A nanobody against a cyanobacterial DUF86 protein

A glutamate on one helix is the most distinctive residue of this site: the starting nanobody surrounds it with hydrogen bonds from its CDR1 and CDR2 loops. The target is a DUF86 domain-containing protein from Cyanophyceae, and the sequence used may be just one domain of it. No binder described here has been made or assayed, so every structure and every effect on binding is a prediction.

Target sequence: MAFLIENYDELMALHRVVMEAKFSVEPNDPVIQGSPFVSTIANQVVEALIEMEVEKEGETSRLKWQEWRKLSPERREYQIIQAKLKSNTSWKTWNFDQQVKYVKDLASPLQVADELISNFLN

Starting nanobody: EVQLVESGGGLVQPGGSLRLSCAASGGTFSTGVMGWFRQAPGKEREFVAAISLSDGNTAYADSVKGRFTISADNSKNTAYLQMNSLKPEDTAVYYCAKLYPFKNDDWGQGTLVTVSS

Computed backbone of the complex, before any changes:
Amino acid sequence: MAFLIENYDELMALHRVVMEAKFSVEPNDPVIQGSPFVSTIANQVVEALIEMEVEKEGETSRLKWQEWRKLSPERREYQIIQAKLKSNTSWKTWNFDQQVKYVKDLASPLQVADELISNFLN
Amino acid sequence: EVQLVESGGGLVQPGGSLRLSCAASGGTFSTGVMGWFRQAPGKEREFVAAISLSDGNTAYADSVKGRFTISADNSKNTAYLQMNSLKPEDTAVYYCAKLYPFKNDDWGQGTLVTVSS
Repeated sequence: MAFLIENYDELMALHRVVMEAKFSVEPNDPVIQGSPFVSTIANQVVEALIEMEVEKEGETSRLKWQEWRKLSPERREYQIIQAKLKSNTSWKTWNFDQQVKYVKDLASPLQVADELISNFLN
Repeated sequence: EVQLVESGGGLVQPGGSLRLSCAASGGTFSTGVMGWFRQAPGKEREFVAAISLSDGNTAYADSVKGRFTISADNSKNTAYLQMNSLKPEDTAVYYCAKLYPFKNDDWGQGTLVTVSS
């Protein structure tokens, strides 16, 4: 049986919960940051929020969200991802595709440009 | 909070051109979304154009597509609206804005554009 959230305020609340859980400096459950299942939820919630806002307020909402989703070195989340990669190095033995996916999962719902992925993996 | 100052408004004949400028200060200009909106007397403020500062993606209202071009110069912290083939219905106060998904947008004070013979 599927679970469905259609209320905007509940989706926004879930987005905030996911962001807090993924981008905490010292999380109580460190598995959450890199979970591919949390990554799926994080992305789907943002995509749903975008669709609802575009329907109500138009395509400027899509531009706002897409700009916000871009990870950059100035963001707090960037430093947290970097710290995670430095503190647990088991990923260094994985193949390149697995490493790239891991970085993307750590960053979700933020999106990581290829040059930033290279920075994290070096 | 970003402070925005529009300039370049004025009186122009139908078919003419104007270039509006929006100078930004007090924040980061290299990221975010800049937009232009307009409000004619007795009407609601309406969207005109927007640009993503990080990648240059744009959006336009249908009424201005092909006539107006939004651009930005990050080195000058300035967004521009090039308005060509102006029509009397383009007469409005034009506002520059920096747009955010999580907080109130920052707005300029507006510049008047009048298109009249």

Residues are numbered sequentially along each chain, without an antibody numbering scheme. The glutamate is the target's Glu67, and it accepts hydrogen bonds from the binder's Gly32, Ser52 and Ser54. Its helix also presents Thr60, Leu63, Lys64, Trp65, Gln66 and Trp68, with Lys70 in the loop beyond. The binder's CDR3 lies against Lys64 and the tryptophans and reaches Met12 and His15 on another helix. Each round alters the best design so far, called the incumbent, and is judged against it.

Round 1. S52T adds a methyl group to the CDR2 serine that hydrogen-bonds to the target's Glu67. The substitution is computed to be unfavorable and is dropped. The variant cannot be placed on the target with confidence, so its contacts are unknown. Threonine keeps the hydroxyl, but its branch may be awkward among the neighbors it has in this version of the loop.

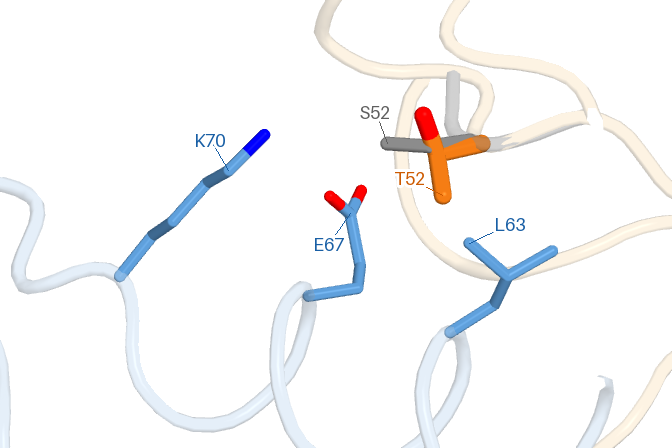
S52T, with the old side chain in gray, the new one in orange and the target's Leu63, Glu67 and Lys70 in blue. Each close-up shows one of several predicted models, with close polar atoms joined by dashes; the description keeps to bonds found in a majority of the models.

Round 2. V33I lengthens a CDR1 side chain that rests against the target's Leu63 and Glu67. Predicted affinity is essentially unchanged, and valine stays. Isoleucine touches the same residues, which suggests that the extra carbon fits but finds little new surface to cover.

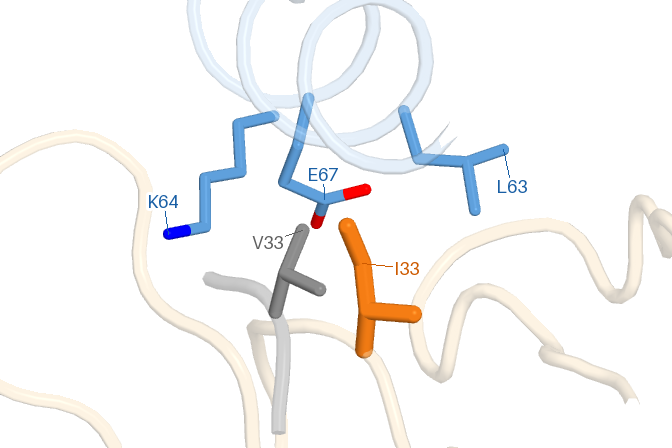
V33I beside the target's Leu63, Lys64 and Glu67.

Round 3. T58S removes a methyl group from a CDR2 residue that only grazes the target's Leu63. The design ranks about level with the incumbent, which is retained. No reliable bound structure emerges, but a neutral result is plausible for so peripheral a residue.

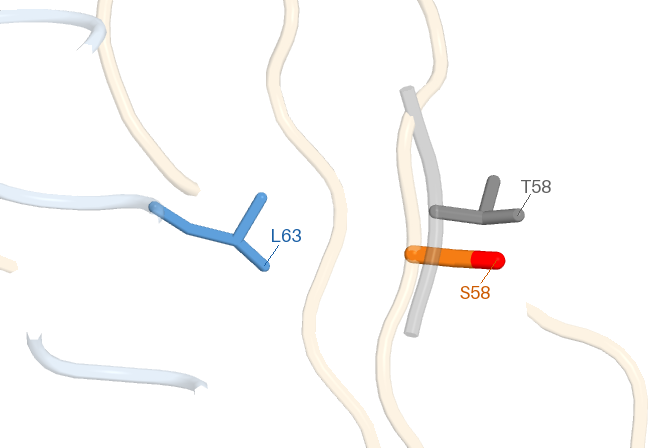
T58S and the target's Leu63.

Round 4. S52K and F102M alter two loops at once. The binder's Ser52 hydrogen-bonds to Glu67, while Phe102, in CDR3, lies against the target's Met12, His15, Trp65 and Trp68. The predicted effect is negative, and neither substitution is kept. The binding geometry is uncertain, and the loss cannot be assigned to either change. Lysine might seem a natural partner for glutamate, but it may be too long for a position where serine already reaches.

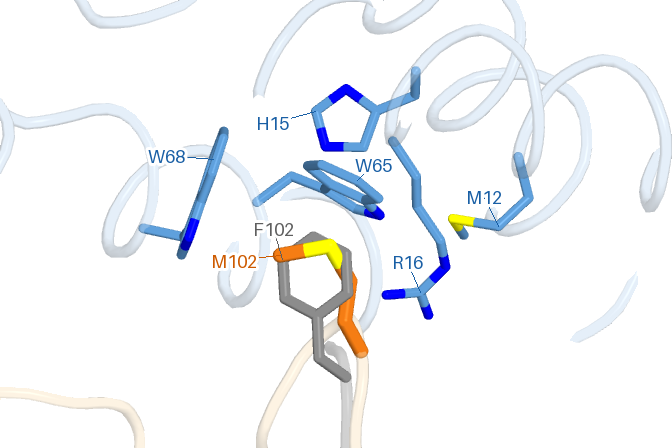
F102M among the target's Met12, His15, Arg16, Trp65 and Trp68.

Round 5. L53F puts an aromatic ring in place of a CDR2 leucine that has only marginal contact with the target's Glu67. This is expected to reduce affinity, so leucine remains. The variant has no dependable placement, and the slight original contact does not explain the loss.

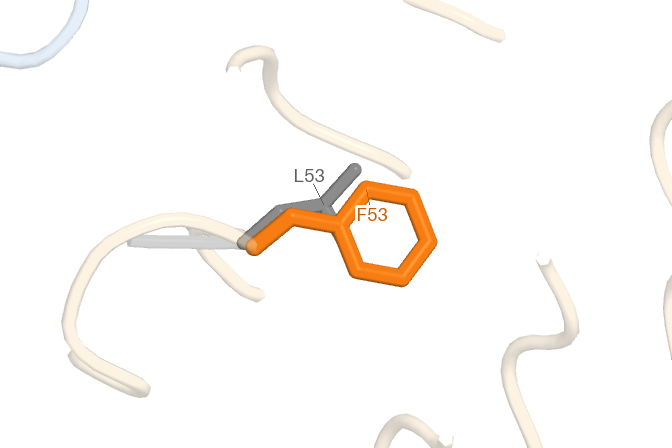
L53F, with no target residue near enough to be drawn.

Round 6. F102H offers a smaller, more polar ring to the target's Met12, His15, Trp65 and Trp68, where the binder's phenylalanine sits. The predicted effect is neutral, and the incumbent stands. With the bound structure unresolved, there is no telling whether histidine takes over those contacts.

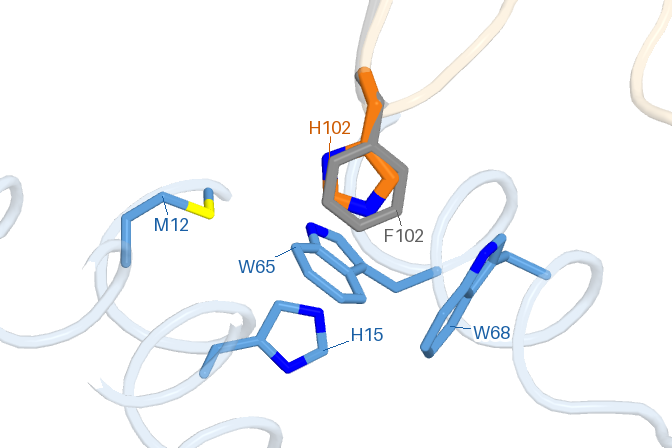
F102H with the target's Met12, His15, Trp65 and Trp68.

Round 7. S54N replaces a CDR2 serine that hydrogen-bonds to the target's Glu67 through both backbone and side chain, and also to Lys70. Predicted affinity decreases, and serine is kept. The new contacts cannot be read with confidence. Asparagine can form hydrogen bonds too, but its longer amide probably cannot reproduce the close geometry of the hydroxyl.

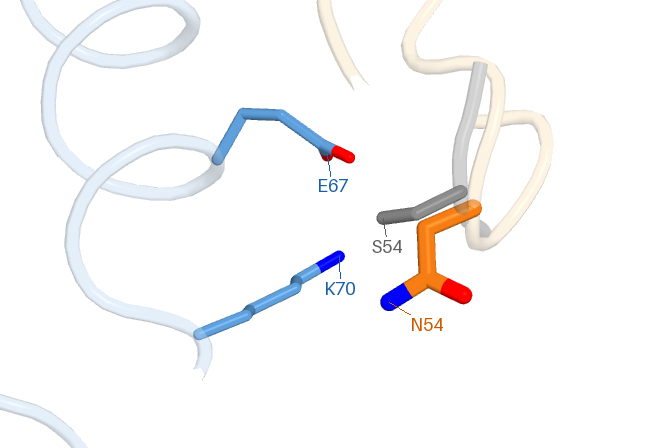
S54N near the target's Glu67 and Lys70.

Round 8. F102S removes the binder's ring from the target's Met12, His15, Trp65 and Trp68 altogether. The variant ranks much the same as the incumbent and is not adopted. Its position on the target is again uncertain. Together with round 6, this hints that the ring adds little at this stage, despite how much it touches.

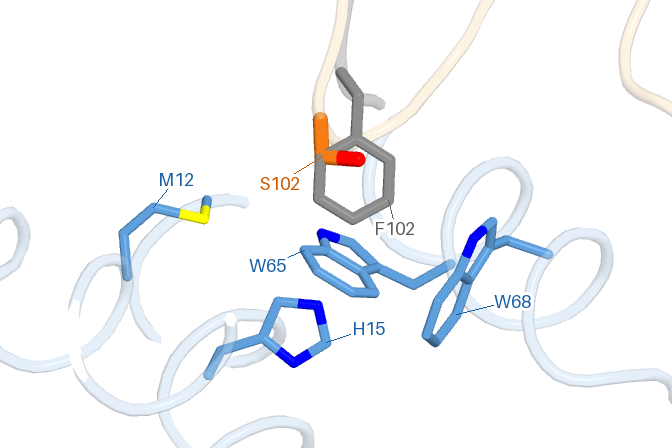
F102S facing the target's Met12, His15, Trp65 and Trp68.

Round 9. P101S and F102Y give hydroxyl groups to adjacent CDR3 positions. Pro101 sits against the target's Lys64, Trp65 and Trp68, and Phe102 against Met12, His15 and both tryptophans. Predicted affinity holds about steady, and the pair is set aside. Ser101 hydrogen-bonds to the backbone of Lys64 and touches Trp65, while Tyr102 hydrogen-bonds to His15 and packs against it and Trp68. The new polar bonds may simply offset lost packing, including that on Met12.

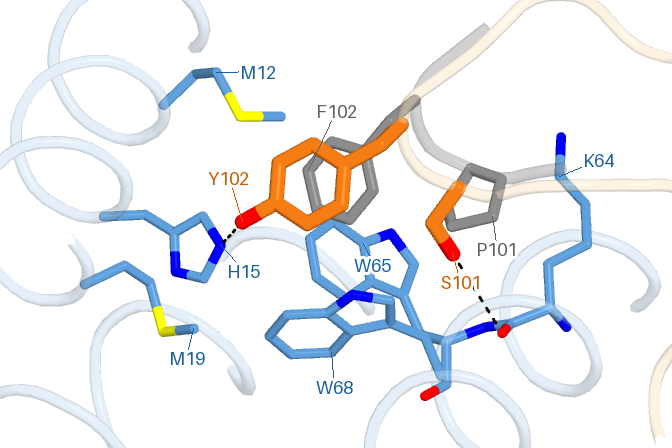
P101S and F102Y with the target's Met12, His15, Met19, Lys64, Trp65 and Trp68.

Round 10. P101L exchanges the compact proline that meets the target's Lys64, Trp65 and Trp68 for a longer, branched side chain. Predicted affinity increases greatly, and this design becomes the incumbent. Leu101 packs against both tryptophans, and over in CDR2, Ser52 now packs against Glu67 as well as bonding to it. Leucine probably fits the broad indole rings better. Removing proline also frees the backbone, which may help the loop settle.

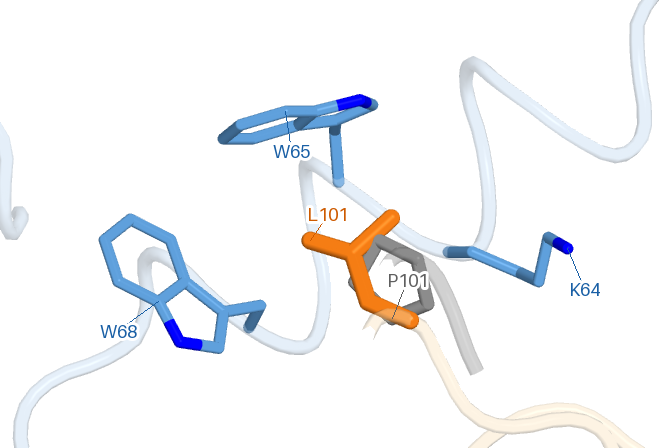
P101L against the target's Lys64, Trp65 and Trp68.

Round 11. T28I changes a CDR1 residue with no consistent target contact, and L101T shortens the side chain lying on the target's Trp65 and Trp68. The combination is computed to be roughly neutral, so the incumbent is unchanged. Ile28 likewise forms no lasting contact. Thr101 still packs on both tryptophans and adds hydrogen bonds to the backbone of Lys64 and Trp65. These may compensate for its smaller nonpolar surface, although L101T is not tried alone.

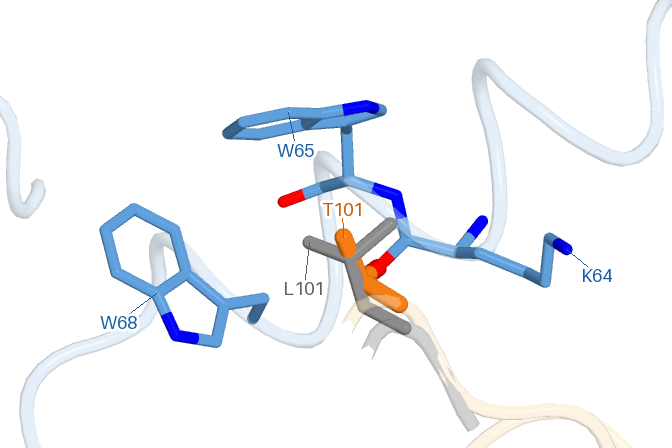
L101T with the target's Lys64, Trp65 and Trp68.

Round 12. L101Y brings a large aromatic side chain to the spot where the binder's leucine contacts Trp65 and Trp68. The design ranks far lower and is discarded. No trustworthy complex is obtained. Stacking a ring on tryptophan can be attractive, but a space that accommodates proline, serine, threonine and leucine may be too tight for tyrosine.

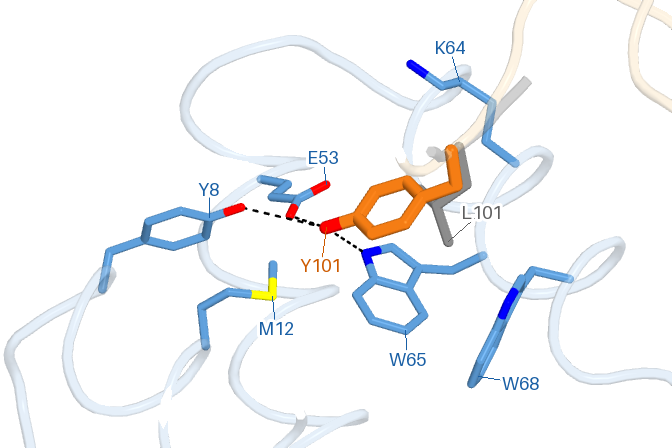
L101Y amid the target's Tyr8, Met12, Glu53, Lys64, Trp65 and Trp68.

Round 13. S52T returns, now accompanied by D55L in the same loop. The binder's Ser52 bonds to and packs against Glu67. Asp55 forms a salt bridge with the target's Lys70 but also sits close to the like charge of Glu67. The pair is expected to enhance affinity, and both substitutions enter the incumbent. Thr52 gives up the hydrogen bond and packs on Leu63 and Glu67, while Leu55 lies along Gln66 and Lys70. The binder's Ser54 now bonds to Lys70 through its backbone instead of its side chain, Asn57 gains a hydrogen bond to Gln66, and Ala59 meets Leu63. Relief of charge repulsion and broader packing plausibly outweigh the lost polar contacts. S52T alone ranks lower in round 1, so its effect may depend on context, but with Leu101 also present here, neither substitution can be credited separately.

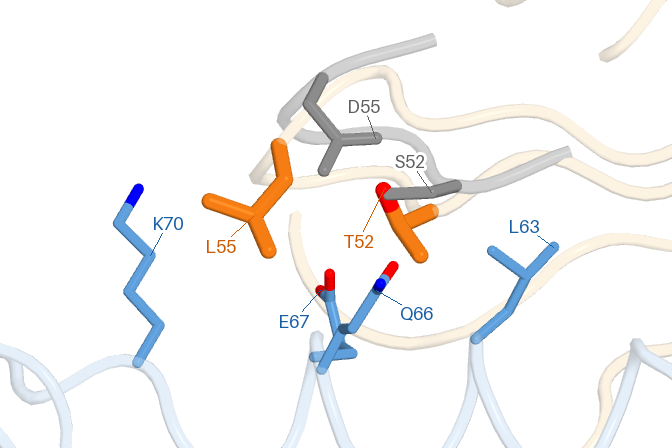
S52T and D55L alongside the target's Leu63, Gln66, Glu67 and Lys70.

Round 14. Y100I replaces a CDR3 tyrosine whose contact with the target is a hydrogen bond from its own backbone to Lys64. The predicted effect is positive, and the substitution is carried forward. Ile100 only brushes Lys64, and the hydrogen bond is no longer seen. The contacts do not account for the gain, which could come from a change in the shape of the loop.

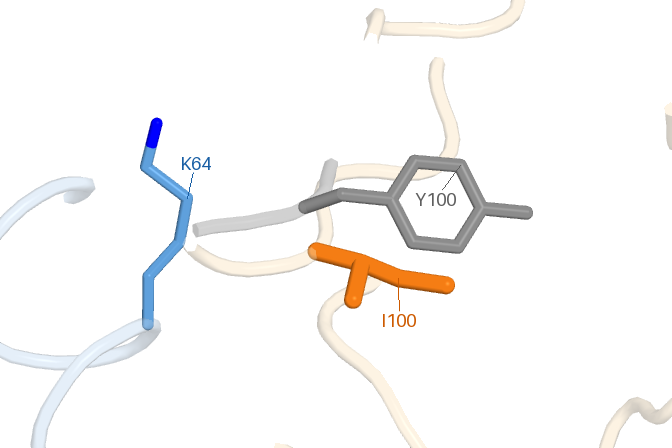
Y100I next to the target's Lys64.

Round 15. L101E and F102H make this stretch of CDR3 more polar. In the current incumbent, Leu101 packs against the target's Lys64, Trp65 and Trp68, and Phe102 against Met12 and both tryptophans. The pair is computed to be strongly unfavorable and is rejected. Glu101 keeps the same packing partners but brings its charge close to the target's Glu53, while His102 touches Met12 and Trp65 and loses Trp68. Repulsion and the cost of burying a carboxylate are likely contributors. F102H is neutral in round 6, but on an earlier design, so it may share in the loss here.

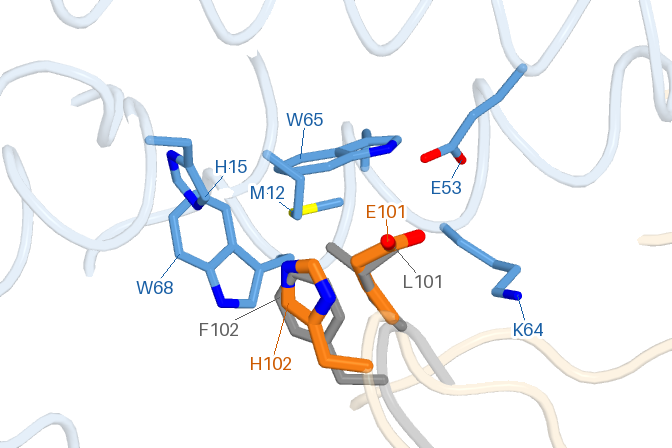
L101E and F102H with the target's Met12, His15, Glu53, Lys64, Trp65 and Trp68.

Round 16. F102L keeps the position hydrophobic but removes the ring that contacts the target's Met12, Trp65 and Trp68. Predicted affinity decreases, and phenylalanine stays. Leu102 makes only glancing contact with Met12 and no longer packs on the tryptophans. Since histidine and serine are tolerated in the starting design, the ring may matter only once the surrounding interface has changed.

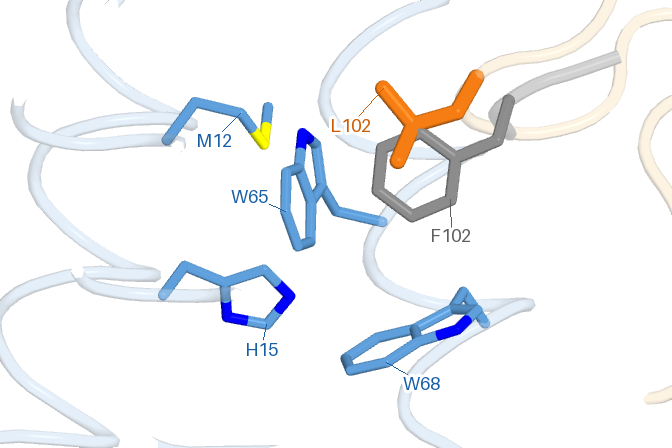
F102L near the target's Met12, His15, Trp65 and Trp68.

The best design overall is the incumbent from round 14, carrying S52T, D55L, Y100I and P101L. It ranks far higher than the starting nanobody, and its interface is predicted with moderate confidence.

Final nanobody: EVQLVESGGGLVQPGGSLRLSCAASGGTFSTGVMGWFRQAPGKEREFVAAITLSLGNTAYADSVKGRFTISADNSKNTAYLQMNSLKPEDTAVYYCAKLILFKNDDWGQGTLVTVSS

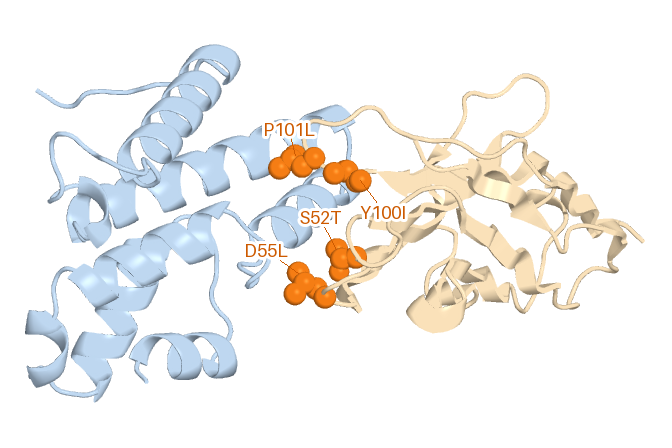
The final complex, with the target in pale blue, the binder in pale orange and the side chains that differ from the start as orange spheres.

The predictions favor a binder that covers the target's Trp65 and Trp68 with well-sized nonpolar side chains while keeping hydrogen bonds to Glu67. In CDR3, leucine at binder position 101 gives the largest computed gain, and threonine appears tolerable. Phenylalanine is preferred to leucine at 102 in the final setting, where it also reaches Met12. Isoleucine is favored over tyrosine at 100, for reasons that remain unclear.

Around Glu67, the predictions favor the backbone hydrogen bond from the binder's Gly32, a small serine at 54, and Thr52 together with Leu55, which pack along the target's Leu63, Gln66, Glu67 and Lys70. The binder's Val33, Phe47, Ala59 and Leu99 complete the cover over Thr60, Leu63 and Lys64, and Asn57 bonds to Gln66. The predictions argue against tyrosine at 101, phenylalanine at 53 and asparagine at 54. More tentatively, because the evidence comes from paired substitutions, they also disfavor lysine at 52 and acidic side chains close to the target's Glu53 or Glu67.